User: A lone tyrosine sits among the largely nonpolar side chains of this site on my target, a YfbU family protein from Pseudomonas.

Target sequence: MEKLTVTMLCQIYAKLGIEDGLDPELVEQAVNSDSMWVLGWAYPMMFPEIETPDEVIFVGNVFDMFSFIGAGYAELSPADKARVDDSTPHAEAWLTFAGYDGNNEGEYLSIANTMVNRLDRFTEFSDVANKNSHCPSIERYARMYAAFDPIRQNLVMRSMTADEIIQVIREAIHPDNR

Starting minibinder: MSKEEFEKKFREGLEILLKMLKSGNLSDEEQEEAKELAKRLLLDYLRYNMREDDDDDDDDRRYRR

The predicted pose of the binder on its target:
Amino acid sequence: MEKLTVTMLCQIYAKLGIEDGLDPELVEQAVNSDSMWVLGWAYPMMFPEIETPDEVIFVGNVFDMFSFIGAGYAELSPADKARVDDSTPHAEAWLTFAGYDGNNEGEYLSIANTMVNRLDRFTEFSDVANKNSHCPSIERYARMYAAFDPIRQNLVMRSMTADEIIQVIREAIHPDNR
Amino acid sequence: MSKEEFEKKFREGLEILLKMLKSGNLSDEEQEEAKELAKRLLLDYLRYNMREDDDDDDDDRRYRR
């Protein structure tokens, strides 16, 4: 796709003051950063054929996981919160989204920022969408999500229990250190 | 639609749009026509070129318009 042609059309689009239709800033981001999934998420009826990349699915799944953990934890009794807090070293750190490593996980960091700040998805994470974890996070989140996924499939009209939250956050600790 | 057929239609539409913009003093109706043409040109360009970038694409999109 010729980037110059897209840039020209987006400039004409903006100069005409078009207030409906495609957002020219999103179009330019999608084309210039080779991130066409942005258009598929912003305009699913217009671009039903755009598939979501695995990395994007992963970031969405991680946000979903922390959303359920956060909501579930908030609803726990004081006794159950104490059980979760005492279940593993640094439990409080594993209950929240910690971001991605800005040095080595930059693609995932960019995806998370785009979801929240450009596409208005997962907006409860707006304060942390750009958070640099300063440590490898992808493998930790993948282990946690592997425990979360079967729990998620059984969350019908209920919140996570303390035991379910403990199951997930224990995976934040590398298997060699448990 | 063939690549040559798409490029011809796209160029024709773009020439019309550019002539409208160069003439200046557009009426309210002409300005709305220019907006609709710009929207169509951008959407058609994106859809066509995403299909070409994905070589195994179904060409059904061409017939849905």
């Amino acid at each position: 796709m010729e980037k110059l042609t897209v840039t020209m059309l987006c400039q004409i689009y903006a100069k005409l003051g078009i207030e409906d239709g495609l957002d020219p800033e999103l179009v330019e981001q999608a084309v210039n950063s080779d991130s066409m999934w942005v258009l598929g998420w912003a305009y699913p009826m217009m671009f039903p054929e755009i598939e979501t990349p695995d990395e994007v699915i992963f970031v969405g799944n991680v946000f979903d996981m922390f959303s359920f953990i956060g909501a579930g934890y908030a609803e726990l009794s004081p006794a159950d919160k104490a059980r979760v807090d005492d279940s593993t070293p640094h439990a409080e750190a594993w209950l929240t989204f910690a971001g991605y490593d800005g040095n080595n996980e930059g693609e995932y960091l960019s995806i998370a920022n785009t979801m929240v700040n450009r596409l208005d998805r997962f907006t409860e994470f707006s304060d942390v969408a750009n958070k640099n974890s300063h440590c490898p996070s992808i493998e930790r989140y993948a282990r946690m999500y592997a425990a979360f996924d079967p729990i998620r499939q059984n969350l019908v009209m209920r919140s996570m229990t303390a035991d379910e939250i403990i199951q997930v956050i224990r995976e934040a600790i590398h298997p060699d250190n448990r | 639609m063939s690549k040559e057929e798409f490029e011809k239609k796209f160029r024709e539409g773009l020439e019309i749009l550019l002539k409208m913009l160069k003439s200046g003093n557009l009426s309210d109706e002409e300005q709305e026509e220019a907006k609709e043409l710009a929207k169509r040109l951008l959407l058609d360009y994106l859809r066509y070129n995403m299909r070409e970038d994905d070589d195994d694409d179904d060409d059904d999109r061409r017939y849905r318009r």

How do they meet?

Advisor: That tyrosine is the target's Tyr13. The binder's second helix lies across it and nearby Leu9, Val27 and Phe47, while the first helix covers Met8 and Ile12. All structures and effects here are computed predictions, judged at the interface, not measurements.

User: With the starting design as the reference, what do K39L, Y45E and R61E do?

Advisor: Predicted affinity is far lower, with no reliable pose. In the reference, binder Lys39 forms a salt bridge with target Asp20, and binder Tyr45 covers target Met1, Thr5, Val6 and Leu9 while hydrogen bonding to Glu2's backbone. Removing that charge and that ring could both be costly. Binder Arg61 has no stable contact to lose.

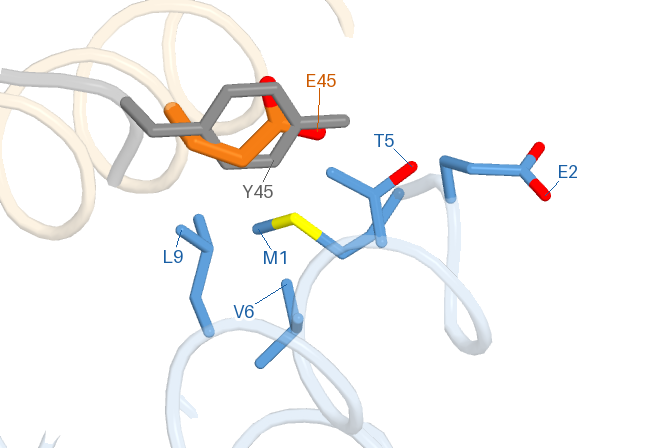
Y45E beside target Met1, Glu2, Thr5, Val6 and Leu9, with the old side chain gray, the new one orange and target residues blue. Here and below, any dashes link polar atoms that lie close in one sampled model; only those that persist from model to model count as bonds in the text.

User: What about L17M, L42I and D53W?

Advisor: They come out behind in the prediction. Binder Met17 still meets target Ile12, and Trp53 finds no lasting partner. Binder Leu42 touches target Leu9, Tyr13, Leu22 and Val27, but isoleucine misses Leu22. Branching nearer the backbone may suit this pocket less, though the mutation is not isolated.

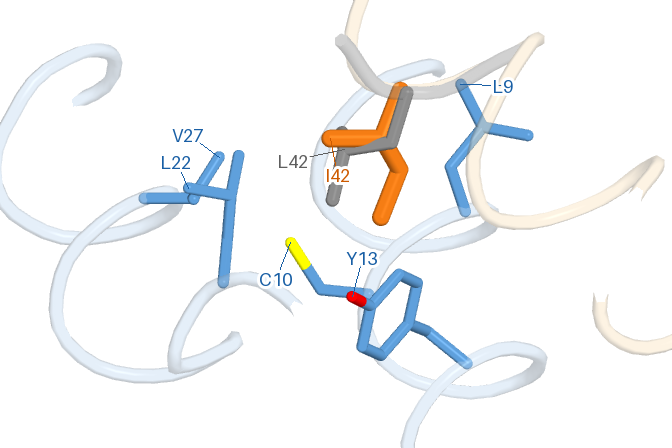
L42I among target Leu9, Cys10, Tyr13, Leu22 and Val27.

User: And K39R with L42V?

Advisor: Predicted affinity is lower. The shorter binder Val42 also misses target Leu22. Binder Arg39 keeps the Asp20 salt bridge but loses lysine's contact with target Tyr13, and binder Tyr45 slips off target Thr5 and Leu9. Thinner nonpolar packing is a plausible cause.

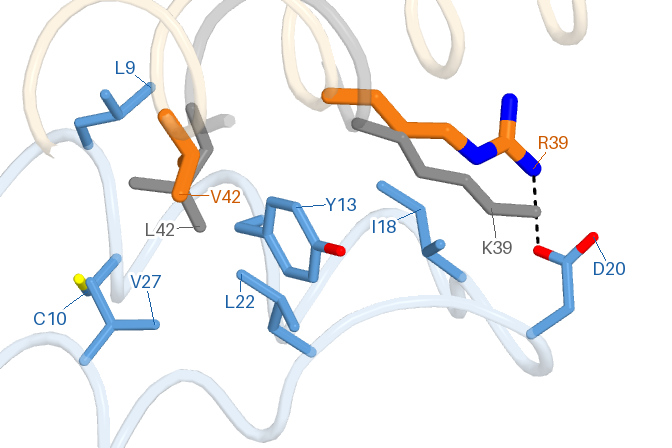
L42V and K39R with target Leu9, Cys10, Tyr13, Ile18, Asp20, Leu22 and Val27.

User: Suppose K39R comes with L17Y instead?

Advisor: That pair falls far behind in the prediction. Binder Arg39 holds target Tyr13, Ile18 and Asp20, and binder Tyr17 adds target Leu16 to the leucine's Ile12 contact. These contacts don't explain so large a drop.

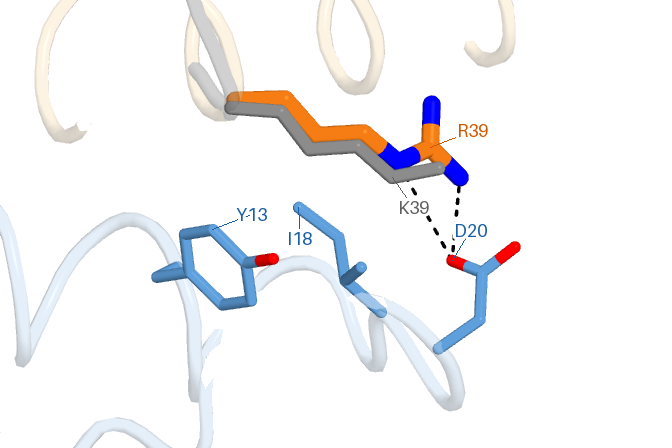
K39R beside target Tyr13, Ile18 and Asp20.

User: How do D53N and R61E fare?

Advisor: Predicted affinity is essentially unchanged, so the reference stays. Binder Asp53 only grazes target Met1, and neither new side chain holds a contact. This suggests that the first round's drop owes more to K39L or Y45E than to R61E.

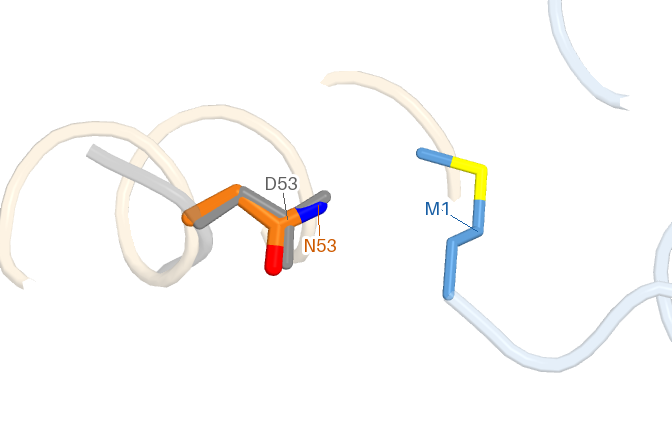
D53N near target Met1.

User: What happens with G13N and D54A?

Advisor: The design comes out ahead in the prediction and becomes the reference. Neither binder position steadily touches the target before or after, so contacts offer no explanation. Replacing glycine and aspartate, both poor helix formers, may stabilize the binder's helices.

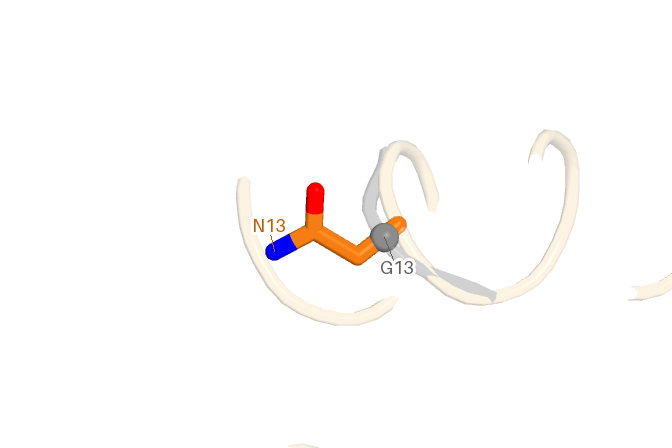
G13N, with no target residue close enough to draw.

User: From there, L14W and A38W?

Advisor: Predicted affinity is much lower, and the pose becomes uncertain. Binder Leu14 rests on target Met8, while the small Ala38 just brushes target Ile12, Tyr13, Leu16 and Ile18. There may be no room for tryptophan at one or both positions.

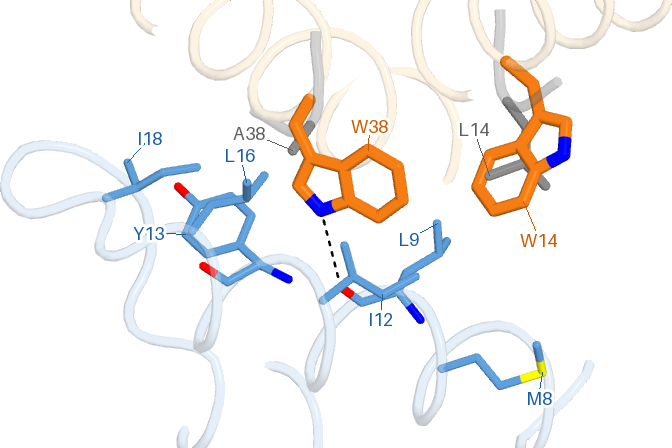
A38W and L14W with target Met8, Leu9, Ile12, Tyr13, Leu16 and Ile18.

User: What of L42Y with Y45Q?

Advisor: They land far behind in the prediction, without a dependable pose. Binder Leu42, which also touches target Cys10 in this reference, gives way to a bulky ring whose hydroxyl may sit badly in a nonpolar pocket. Glutamine, meanwhile, lacks binder Tyr45's broad face for covering the start of the target chain. Either could be responsible.

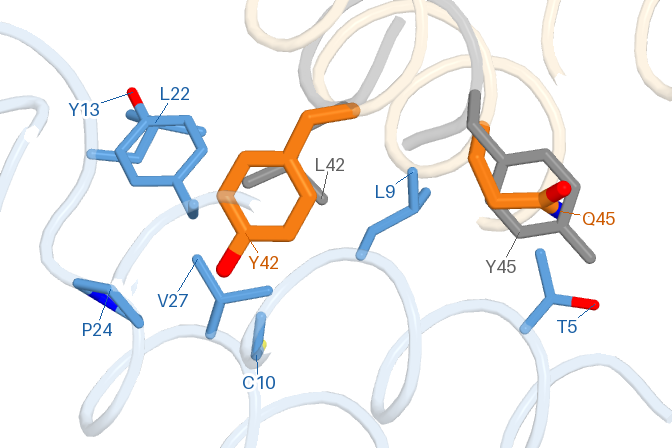
L42Y and Y45Q with target Thr5, Leu9, Cys10, Tyr13, Leu22, Pro24 and Val27.

User: And L21I, L42F and L46M?

Advisor: Predicted affinity is lower. Binder Phe42 keeps the leucine's partners and adds target Pro24, and binder Met46 adds target Leu22. However, binder Ile21 trades target Ile12 for Lys15, binder Leu43 loses target Phe47, and binder Tyr45 loses target Val6. A ring can evidently enter the pocket, but the larger side chains may unsettle their neighbors.

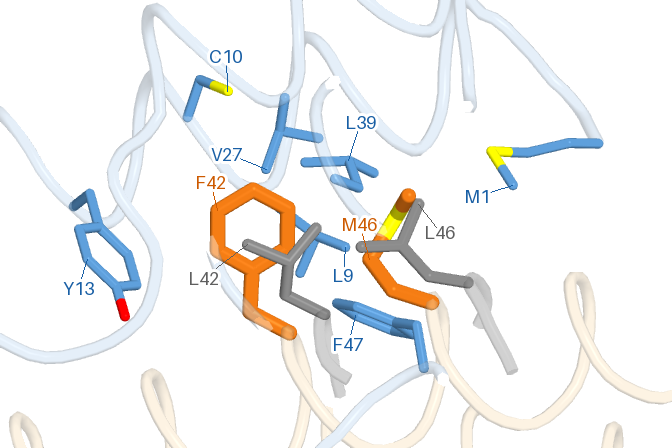
L42F and L46M with target Met1, Leu9, Cys10, Tyr13, Val27, Leu39 and Phe47.

User: What do R47Q, M50I and D57R give?

Advisor: Predicted affinity is higher, and all three carry forward into the reference. Binder Gln47 keeps arginine's hydrogen bond to the backbone of target Met46, and binder Ile50 keeps methionine's contacts with target Met36, Phe47 and Ile50. Where aspartate had no steady partner, binder Arg57 forms a salt bridge with target Glu51 and a hydrogen bond to Glu49's backbone. Binder Arg51 and Ala54 also gain contact with Glu49. Matching this acidic loop with positive charge probably helps, though no mutation can be credited alone.

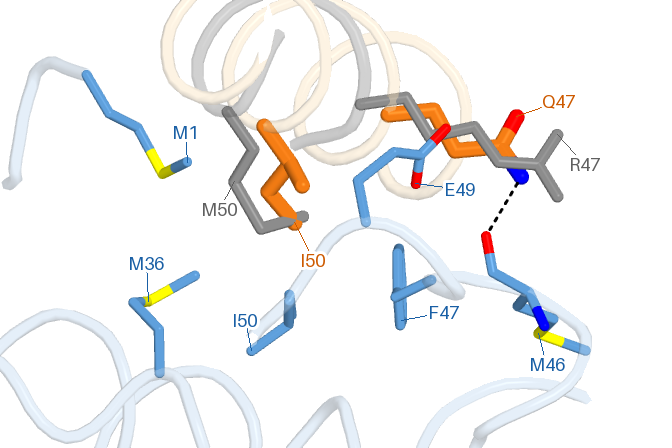
M50I and R47Q with target Met1, Met36, Met46, Phe47, Glu49 and Ile50.

User: How about L43I and Y45K?

Advisor: This pair comes out behind in the prediction. Binder Lys45 gains a salt bridge with target Glu2 but gives up tyrosine's packing and backbone hydrogen bond. Binder Ile43 trades target Phe47 for Leu22, and binder Leu46 and Asn49 lose target Met1. One exposed charge pair seems poor compensation.

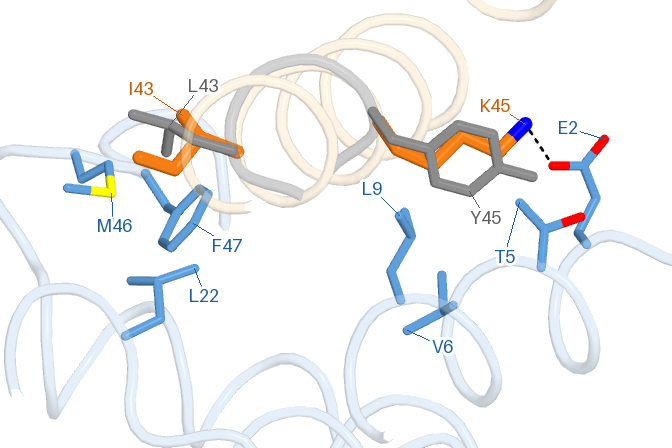
Y45K and L43I with target Glu2, Thr5, Val6, Leu9, Leu22, Met46 and Phe47.

User: And E32R with E33L?

Advisor: The prediction puts them about level with the reference, and they are not kept. Neither binder position engages the target before or after, which probably explains the tolerance.

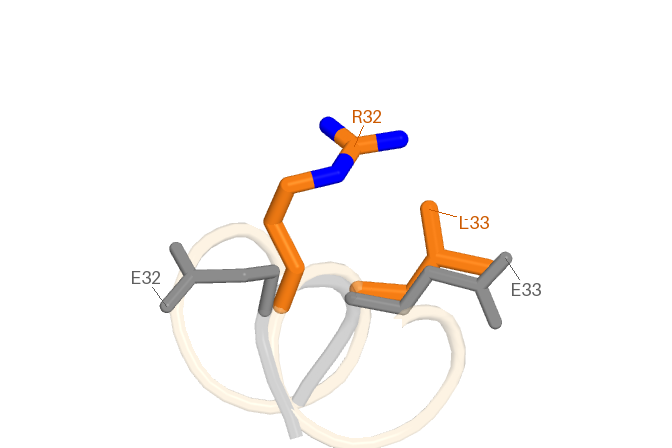
E32R and E33L, with no target residue near enough to draw.

User: What about F10M, L42Y and I50T?

Advisor: Predicted affinity is far lower, and no trustworthy pose emerges. Three nonpolar contact points change together: binder Phe10 on target Thr5 and Leu9, binder Leu42 in its pocket, and binder Ile50 on target Met36, Phe47 and Ile50. Both designs with Tyr42 lose their pose, which casts suspicion on it, but the smaller, more polar threonine or the loss of Phe10's ring could also contribute.

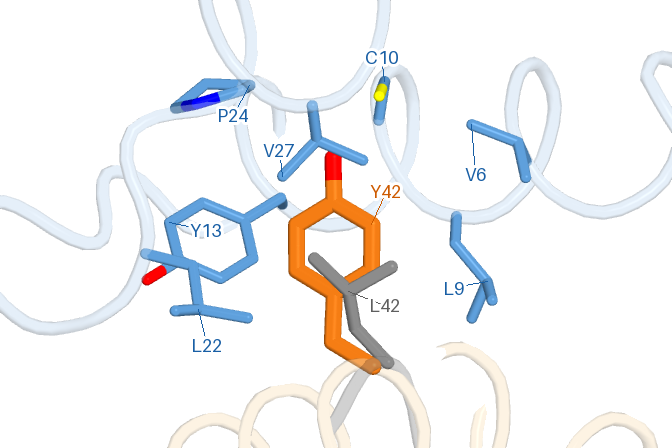
L42Y among target Val6, Leu9, Cys10, Tyr13, Leu22, Pro24 and Val27.

User: What if Y45K is paired with E4K?

Advisor: It comes out behind in the prediction here too. Binder position 4 stays clear of the target. Binder Lys45 pairs with target Glu2 and touches Thr5, but leaves Met1, Val6 and Leu9, while binder Arg57 loses its backbone hydrogen bond. With two different companions giving a similar result, the missing tyrosine is the likely cause.

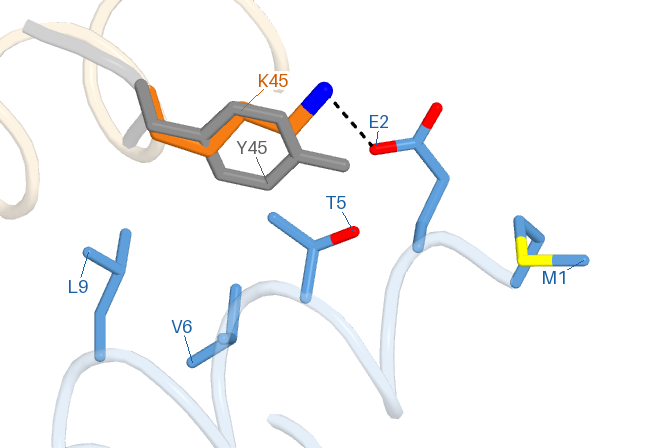
Y45K beside target Met1, Glu2, Thr5, Val6 and Leu9.

User: And A34I with R51H?

Advisor: Predicted affinity holds about steady, so the reference stands. Binder Ile34 touches target Leu16 just as alanine does. Binder His51 replaces arginine's salt bridge to target Glu49 with a hydrogen bond, so a neutral polar partner may suffice there.

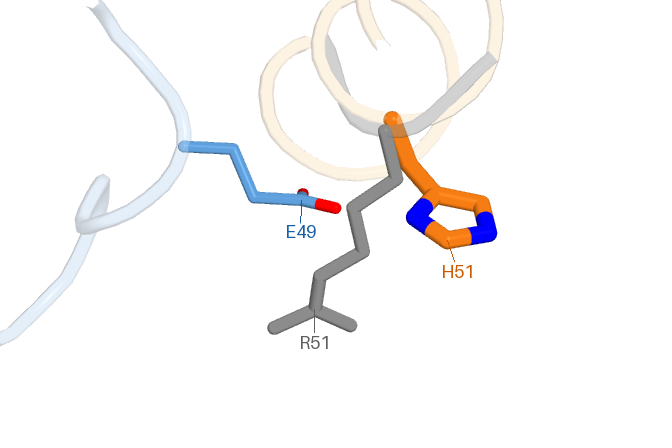
R51H beside target Glu49.

User: Which design is best overall, and what does this target want?

Advisor: The best carries G13N, R47Q, M50I, D54A and D57R. It comes out far ahead of the start in the prediction, with a confidently modelled interface.

Final sequence: MSKEEFEKKFRENLEILLKMLKSGNLSDEEQEEAKELAKRLLLDYLQYNIREDADDRDDDRRYRR

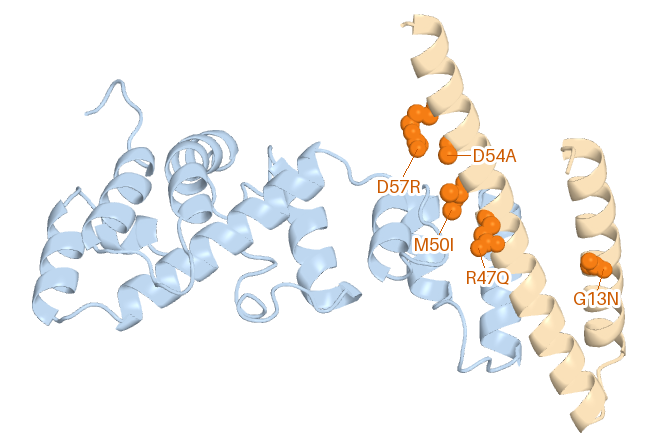
The final complex, with the target pale blue, the binder pale orange and side chains that differ from the start as orange spheres.

The predictions favor a snug nonpolar core with complementary charges at its edges, though mutations made in groups leave each position's share uncertain. On the binder, they favor leucine at 42 against target Leu9, Tyr13 and Leu22, and tyrosine at 45 over the start of the target chain. Nonpolar side chains at binder positions 10, 14 and 21 cover the target's first helix, and those at 43, 46 and 50 surround target Phe47.

At the edges, the favored design has Lys39 facing target Asp20, Gln47 bonding to the target's backbone, and Arg51, Arg57 and Arg61 facing the loop that holds target Glu49 and Glu51. Better helix formers away from the contacts may also help.

The predictions argue against shortening or enlarging the binder's Leu42, trading its Tyr45 for a charged or small polar side chain, and crowding large aromatics into its positions 14, 17 and 38.